Scientist: What is the target, and where does the binder sit on it?

Colleague: It is the DNA mismatch repair protein MutS from an unclassified Candidatus Omnitrophota, possibly just one domain of it. The binder, an antibody Fv, sits on a mostly helical surface.

Scientist: The target sequence is: MNLKLDLHDIYSEGKQLEKALVDILSQAESKKAKMVEIIPGKGSGQLKKYVLRFLEKNYKGKYHRIEKDDKNWGRIFVHYRW

The starting Fv, numbered sequentially along each chain, is: VH: QVQLKQSDAELVKPGASVKISCKASGYTFTYNPMHWVKQKPEQGLDWIGYIFDVVGTIKYNEKFKDKVTLTADKSSSTASMHLNSLTSEDSAVYFCKRDSLFNEYWGQGTTLTVSS VL: DILMTQSHKFMSTSVGDRVSITCKASQDVDTELAWYQQKPGRSPKVLIYSASSRATGVPDRFTGSGSGTDFTLTISNVQSEDLTDYFCQQSNKSPLTFGVGTKLELK

Folding the sequences together gives this model.
Amino acid sequence: MNLKLDLHDIYSEGKQLEKALVDILSQAESKKAKMVEIIPGKGSGQLKKYVLRFLEKNYKGKYHRIEKDDKNWGRIFVHYRW
Amino acid sequence: QVQLKQSDAELVKPGASVKISCKASGYTFTYNPMHWVKQKPEQGLDWIGYIFDVVGTIKYNEKFKDKVTLTADKSSSTASMHLNSLTSEDSAVYFCKRDSLFNEYWGQGTTLTVSS
Amino acid sequence: DILMTQSHKFMSTSVGDRVSITCKASQDVDTELAWYQQKPGRSPKVLIYSASSRATGVPDRFTGSGSGTDFTLTISNVQSEDLTDYFCQQSNKSPLTFGVGTKLELK
């Protein structure tokens, strides 16, 4: 199964970005998802860069690979192998 | 609103140990890394390390790895820094800081004085 | 460790002026650089994150620029409350490291 996290309003709604990331990645582990799609939304690309660094710093070894979709402008796909 | 309230100033003798605490409110405590920073007058700021409790990640600056132990307690929403074998070089203001892209929150600081 | 160098420990200015505070990294830190303001007896306050993004509630007169190794905090129309300490900090590589600070003072 595939999971999706859309972050495009996270700035304007004051939501806790890190909680959203932790929750979807925890759900991916518990449900043995094949992939998590993360949509950083509009902006200068800083949110996308932050998400990529967040995964590298805190989730190294917990996923198989990261795919970046430059054609769809900023999507991040976290792939798992169970 | 996010707040980080640190424990009171400490005056301790060399060789002792101390715990400095940082109590979080206004957000789900465990879902952000908590950083610790040391500030001495005229020597600037030193990054001590961070703890990211829900993920199980703790990282230390090598400079402090034998001095400091970082812990977190979800039930009390409190991060703590334990300093051992205190010397006068440990006298400083210590800050906790919540790591986030958009909003960075600092505790008020805890002054540690190590005096013989 | 990445050394963060702020070449001026002190800078003199006047209210209404434009001042630029510089920070140089010993290695490429991409855009993983923050600027902090600290008033005496207070905790640091983030002004700029990601080299050029203003933190919430920070006045427009504060601007950050640069990438790689050379970074600048510019304060336009300096106000009296701006006459305090400023630090840069890189977060590209562990350990996180700070500049020693620049004190902005009245000419």

What does the site offer?

Colleague: Target Tyr11, Leu17, Val22, Leu47, Tyr50 and Phe54 supply nonpolar surface, Glu18 is acidic, and Lys49, Arg53 and Lys57 are basic. Every structure and outcome here is computed by prediction, and none rests on a binding measurement. Each step is compared with the template, the best design so far.

Scientist: The first step is VH Y31P + VL S50P. VH Tyr31 rests against target Lys19 and Val22, and VL Ser50 against Gln46. Is the pair favourable or unfavourable for binding?

Colleague: Strongly unfavourable in the prediction, with no reliable placement of the Fv. Losing the ring or constraining either loop with proline could be responsible.

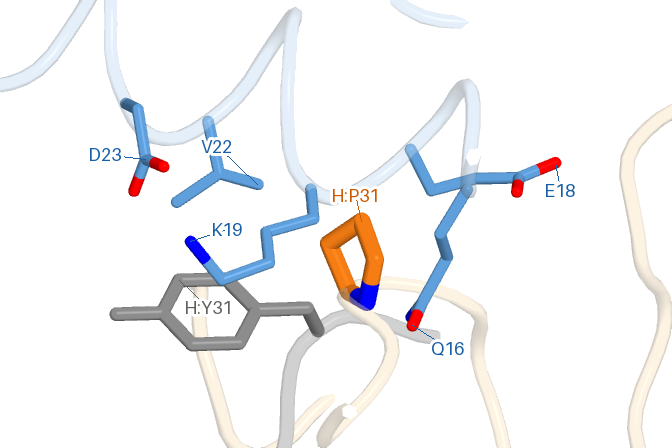
VH Y31P overlaid on the template pose near target Lys19 and Val22, with the old side chain gray, the new one orange and target residues blue. Dashes in these pictures mark polar contacts in a single prediction; the text follows the consensus of the predictions, so the two can differ.

Scientist: In CDR-H3, VH Leu101 packs against target Leu17, Leu47 and Tyr50, and its backbone hydrogen-bonds to Glu18. How does L101F look for binding?

Colleague: Promising: predicted binding improves, and this becomes the template. Phe101 keeps those contacts and also reaches target Tyr11 and Gln46, so the larger ring probably fills this hydrophobic pocket more fully.

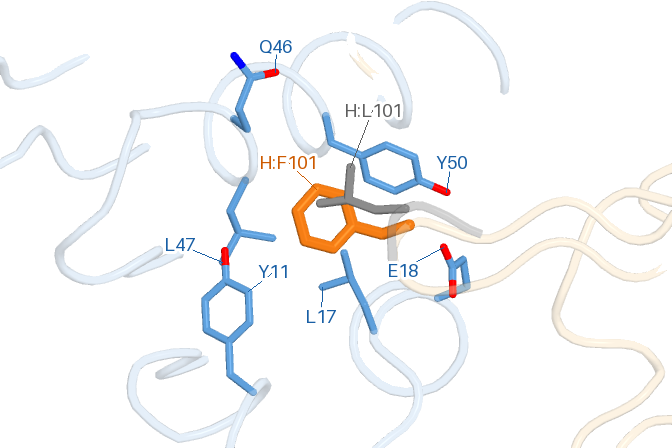
VH L101F among target Tyr11, Leu17, Gln46, Leu47 and Tyr50.

Scientist: VH F101Y adds a hydroxyl to the ring in that pocket. Would it be preferred over the template?

Colleague: No; neither is predicted to bind better, so Phe101 stays. Tyrosine hydrogen-bonds to the backbone of target Leu47 but loses Tyr11. Elsewhere, VH Phe102 and Tyr105 pick up target Glu13, while VH Val55 leaves Asn58. The gains and losses may cancel.

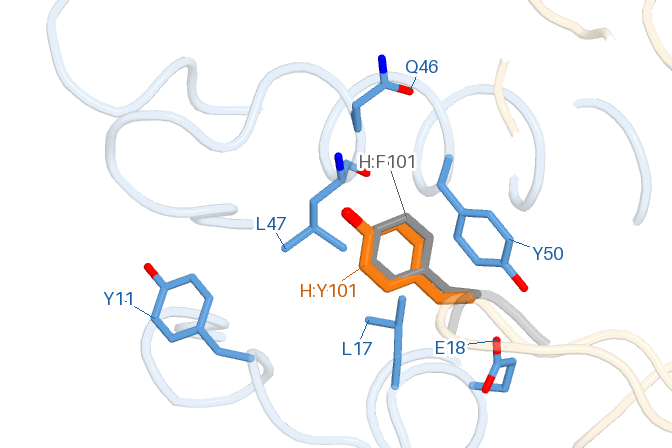
VH F101Y with target Tyr11, Leu47 and Tyr50.

Scientist: VH Thr30 has no lasting target contact, and VH Ser100 now only grazes target Glu18 and Tyr50. Would the Fv bind better or worse after VH T30K + S100E?

Colleague: Far worse, by prediction, and its position becomes uncertain. I suspect the new glutamate beside target Glu18, though this pair alone cannot separate the substitutions.

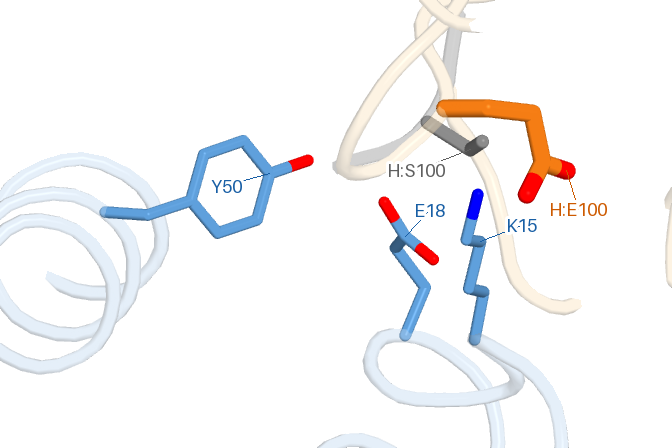
VH S100E near target Lys15, Glu18 and Tyr50.

Scientist: VH Arg98 just brushes target Gln16. After R98S, how well does the Fv bind?

Colleague: Probably about as well as before, according to the model, so the template stands. Ser98 makes no steady contact, and hydrogen bonds from CDR-H2 to target Lys57 and Asn58 drop out. The contacts don't explain why that costs so little.

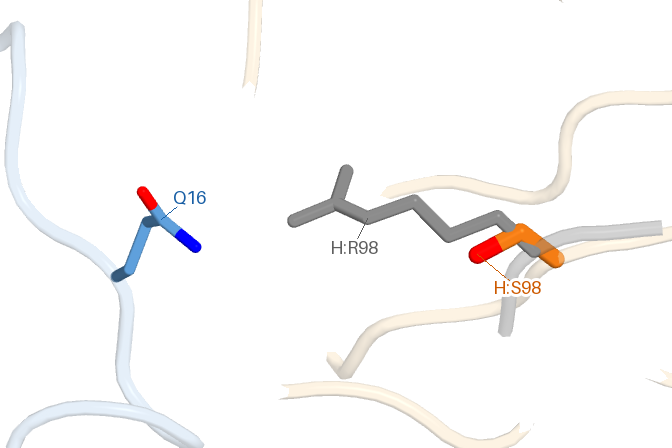
VH R98S near target Gln16.

Scientist: VH Asn32 packs against and hydrogen-bonds to target Glu18, which VH Ser100 skims. Is VH N32H + S100D better, worse or a tie?

Colleague: A predicted tie, and neither is kept. His32 retains the packing without the hydrogen bond, and Asp100 lies against Glu18 despite their like charges. A short acid seems tolerable there, at least alongside histidine, which might offset the repulsion.

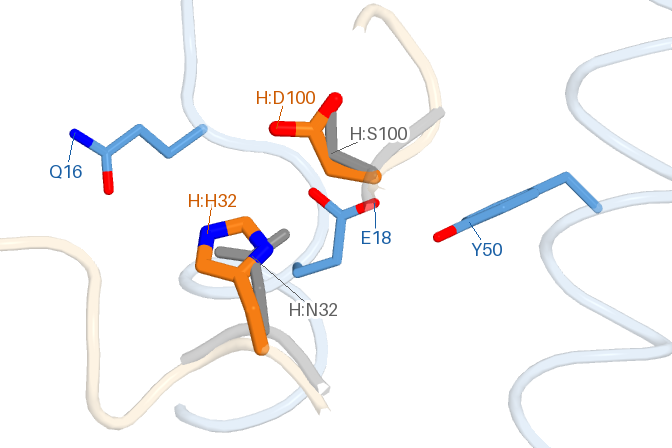
VH S100D and N32H around target Gln16, Glu18 and Tyr50.

Scientist: VH V54H + S100M replaces a valine lying on target Val22 and that same lightly touching serine. Favourable or unfavourable?

Colleague: Unfavourable, as modelled. His54 still meets Val22, and Met100 packs against target Gln16. VH Asn32 switches its hydrogen bond from Glu18 to Gln16, while VH Phe52 loses Val22 and VH Val55 loses Asn58. The added bulk at either position may displace its neighbours.

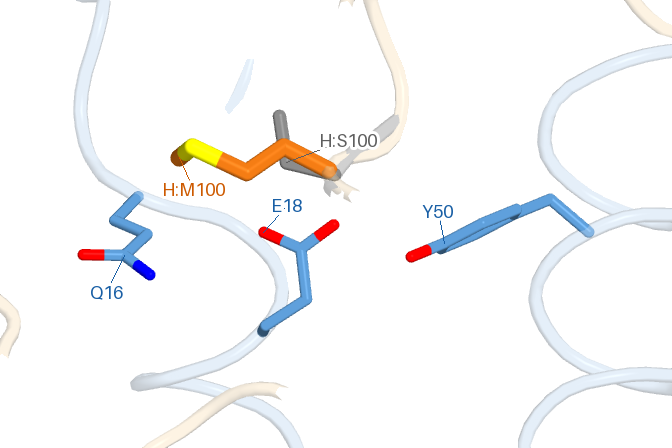
VH S100M with target Gln16, Glu18 and Tyr50.

Scientist: How does VH T30K + VL T31D look? VH Thr30 is clear of the target, and VL Thr31 is only in glancing contact with target Lys49.

Colleague: Promising: computed binding improves, and both enter the template. VL Asp31 takes over the salt bridge to Lys49 from VL Asp30. VL Glu32 gains one to Lys57, and VH Val55 a backbone hydrogen bond to Lys62, though VH Asn32 and VL Asn92 lose hydrogen bonds. An extra acid facing basic residues is a plausible reason, since VH Lys30 makes no steady contact, but its effect isn't isolated.

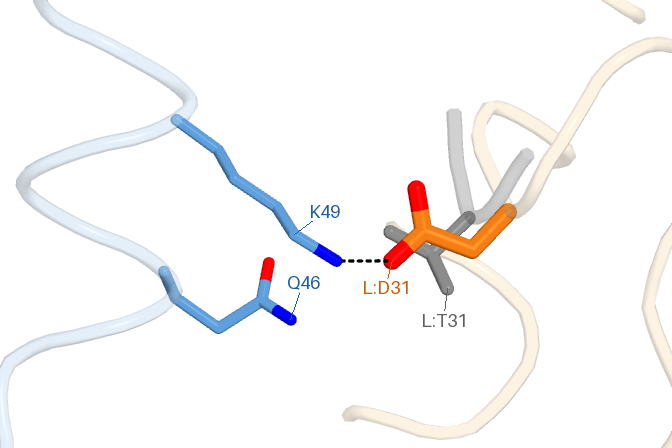
VL T31D beside target Gln46 and Lys49.

Scientist: VH Ser100 still sits at the edge of target Glu18 and Tyr50, while VL Ser94 has no regular partner. Would VH S100E + VL S94E be preferred over the template?

Colleague: No, the template is predicted to bind far better, and the variant finds no convincing pose. It shares S100E with the earlier pair that behaved this way, which points toward that glutamate.

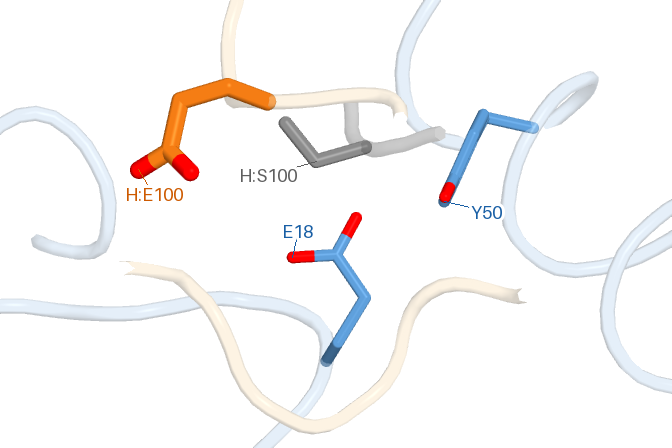
VH S100E overlaid on the template pose by target Glu18 and Tyr50.

Scientist: And with VH S100E alone, replacing that faint contact with Glu18 and Tyr50, is binding better or worse?

Colleague: Much worse in the model, again without a dependable pose, so this substitution is enough by itself. Aspartate was tolerated in a pair, so charge is unlikely to be the whole reason. The longer glutamate may both crowd the spot and push its charge toward Glu18.

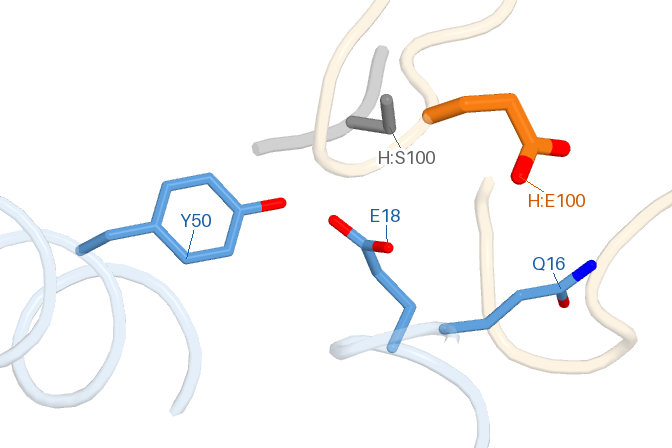
VH S100E overlaid on the template pose near target Gln16, Glu18 and Tyr50.

Scientist: VH Thr57 hydrogen-bonds to the backbone of target Asn58. VH Phe101 fills its pocket, with backbone bonds to Glu18 and now Tyr50. After VH T57G + F101A, how well does the Fv bind?

Colleague: It is expected to bind far less well. Ala101 keeps only the Glu18 bond and packing against target Tyr50. Gly57 loses contact, and VH Tyr50 also lets go of Asn58. Both the emptied pocket and the loosened CDR-H2 probably contribute.

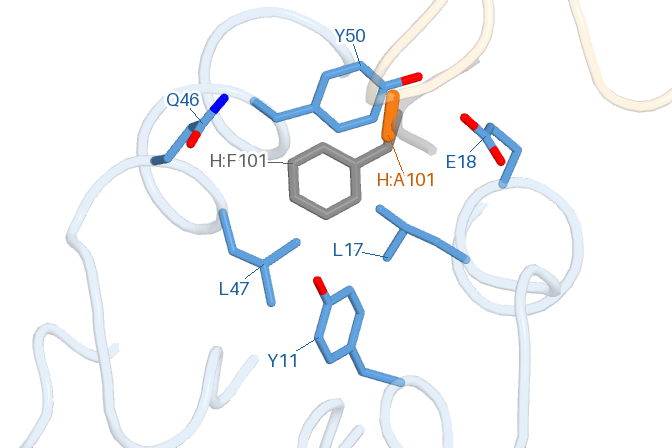
VH F101A among target Tyr11, Leu17, Glu18, Leu47 and Tyr50.

Scientist: VH Y50E + F101L changes the pocket ring and a tyrosine that hydrogen-bonds to target Asn58 and the Lys57 backbone. Better, worse or a tie?

Colleague: Worse, the prediction says. Glu50 hardly reaches Asn58, and Leu101 holds only target Glu18 and Tyr50. VH Phe52 loses Val22, and VH Thr57 its bond to Asn58. This fits the earlier preference for phenylalanine over leucine, though Y50E may share the cost.

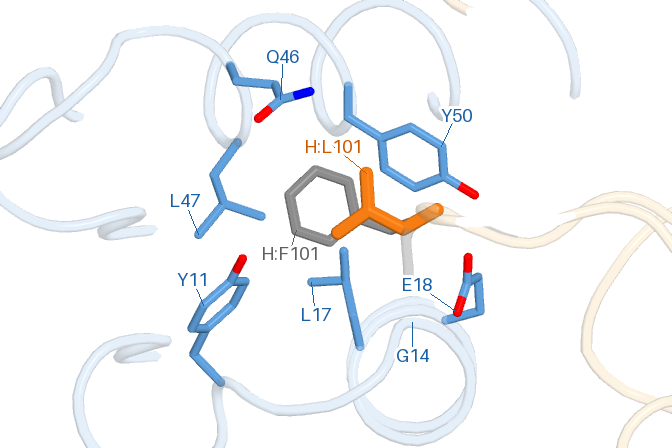
VH F101L with target Leu17, Glu18, Leu47 and Tyr50.

Scientist: VH Tyr31 now lies across target Glu18, Lys19 and Val22. Is Y31T favourable or unfavourable?

Colleague: Predicted to be very unfavourable, leaving the complex poorly defined. As the only substitution, it shows that the model depends on this tyrosine, probably because its broad ring covers a stretch of helix that threonine cannot span.

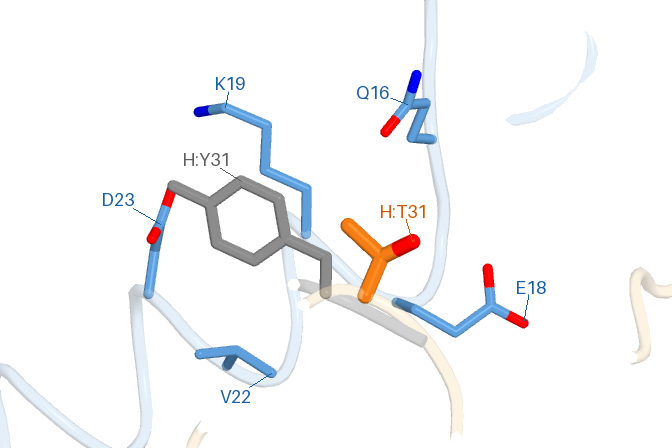
VH Y31T overlaid on the template pose near target Glu18, Lys19 and Val22.

Scientist: VH Val54 packs against target Val22, and VL Leu96 makes no consistent contact. How does VH V54T + VL L96Y look?

Colleague: Promising: modelled binding improves, and both are carried forward. Yet Thr54 only grazes Val22, and Tyr96 only just reaches target Lys57. Such light contacts don't explain the gain, and neither substitution can be credited alone.

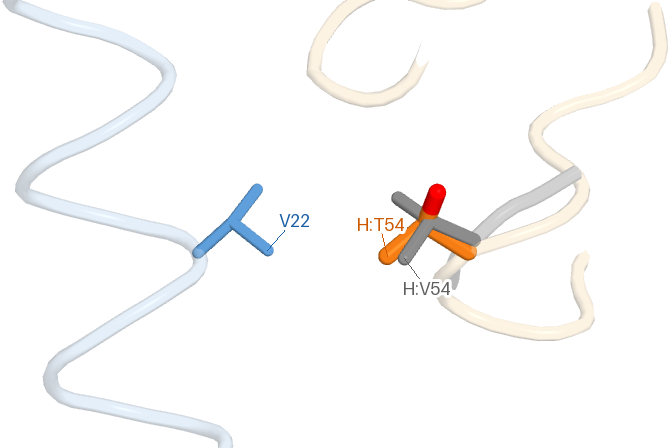
VH V54T beside target Val22.

Scientist: VH Ser100 remains barely in touch with target Glu18 and Tyr50, and VH Phe102 leans on Tyr11. Would VH S100E + F102Q be preferred over the template?

Colleague: No, the template is expected to bind far better, and the variant has no trustworthy placement. S100E did as much alone, so we learn little about the aromatic contact from Phe102.

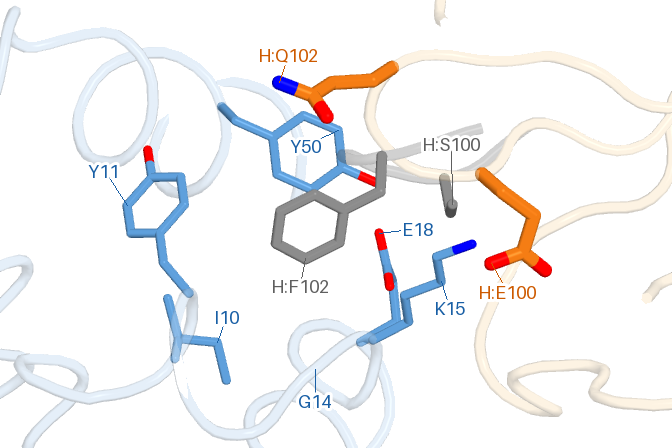
VH F102Q and S100E overlaid on the template pose near target Tyr11, Glu18 and Tyr50.

Scientist: VH Tyr31 covers target Glu18, Lys19 and Val22, and VL Asp31 now forms salt bridges with Lys49 and Arg53. Is binding better or worse after VH Y31K + VL D31W?

Colleague: Far worse, as computed, with no settled pose. Lysine removes the ring and could put a positive charge near target Lys19, while tryptophan cannot form salt bridges. Either might suffice.

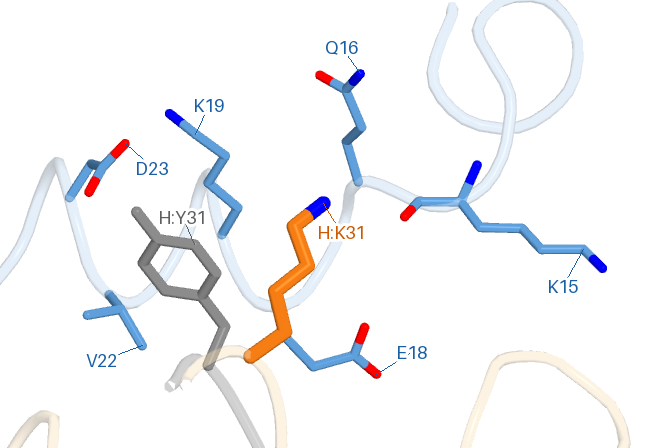
VH Y31K overlaid on the template pose by target Glu18, Lys19 and Val22.

Scientist: VH Phe52 nestles against target Val22, Phe54 and Asn58, and the backbone of VL Ser91 hydrogen-bonds to Lys57. After VH F52W + VL S91A, how well does the Fv bind?

Colleague: Probably far less well, since the prediction cannot place it with confidence. Alanine could still make a backbone bond, so I suspect tryptophan is too bulky, but neither substitution appears alone.

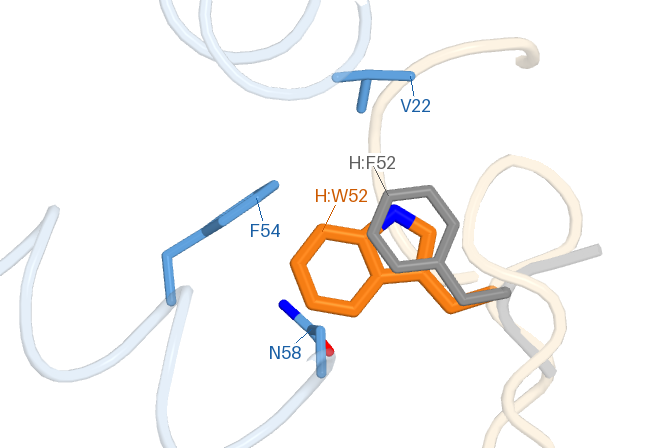
VH F52W overlaid on the template pose among target Val22, Phe54 and Asn58.

Scientist: Which design comes out best overall?

Colleague: The one with VH T30K + V54T + L101F and VL T31D + L96Y. It is predicted to bind far better than the start, with a confidently modelled interface. Its sequence is: VH: QVQLKQSDAELVKPGASVKISCKASGYTFKYNPMHWVKQKPEQGLDWIGYIFDTVGTIKYNEKFKDKVTLTADKSSSTASMHLNSLTSEDSAVYFCKRDSFFNEYWGQGTTLTVSS VL: DILMTQSHKFMSTSVGDRVSITCKASQDVDDELAWYQQKPGRSPKVLIYSASSRATGVPDRFTGSGSGTDFTLTISNVQSEDLTDYFCQQSNKSPYTFGVGTKLELK

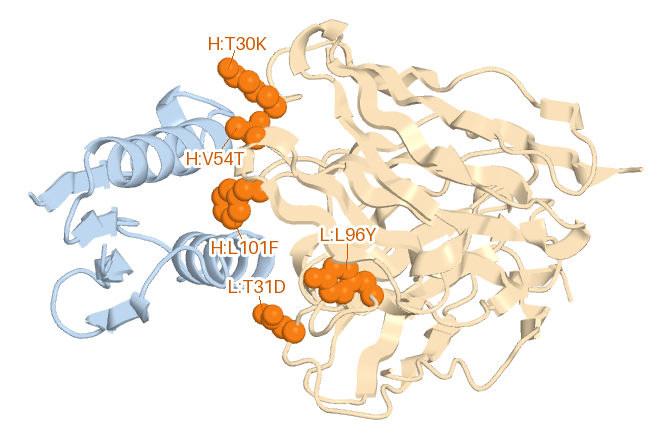
The final complex, with the target pale blue, the binder pale orange and side chains that differ from the start as orange spheres.

Scientist: So what does this target want from a binder?

Colleague: The predictions favour aromatic rings on its nonpolar patches. The clearest cases are phenylalanine or tyrosine at VH position 101, in the pocket formed by target Tyr11, Leu17, Leu47 and Tyr50, and VH Tyr31 across Glu18, Lys19 and Val22. They also favour acids at VL positions 30 to 32, facing target Lys49, Arg53 and Lys57. VH Phe52 against target Val22 and Phe54 looks worth keeping, as do the hydrogen bonds from VH Tyr50 and Thr57 to Asn58, although the evidence for these positions comes from paired substitutions.

They disfavour giving up the ring at VH position 31 or 101. VH position 100, beside target Glu18, appears to need a small side chain such as serine, and glutamate there is the substitution most consistently worth avoiding.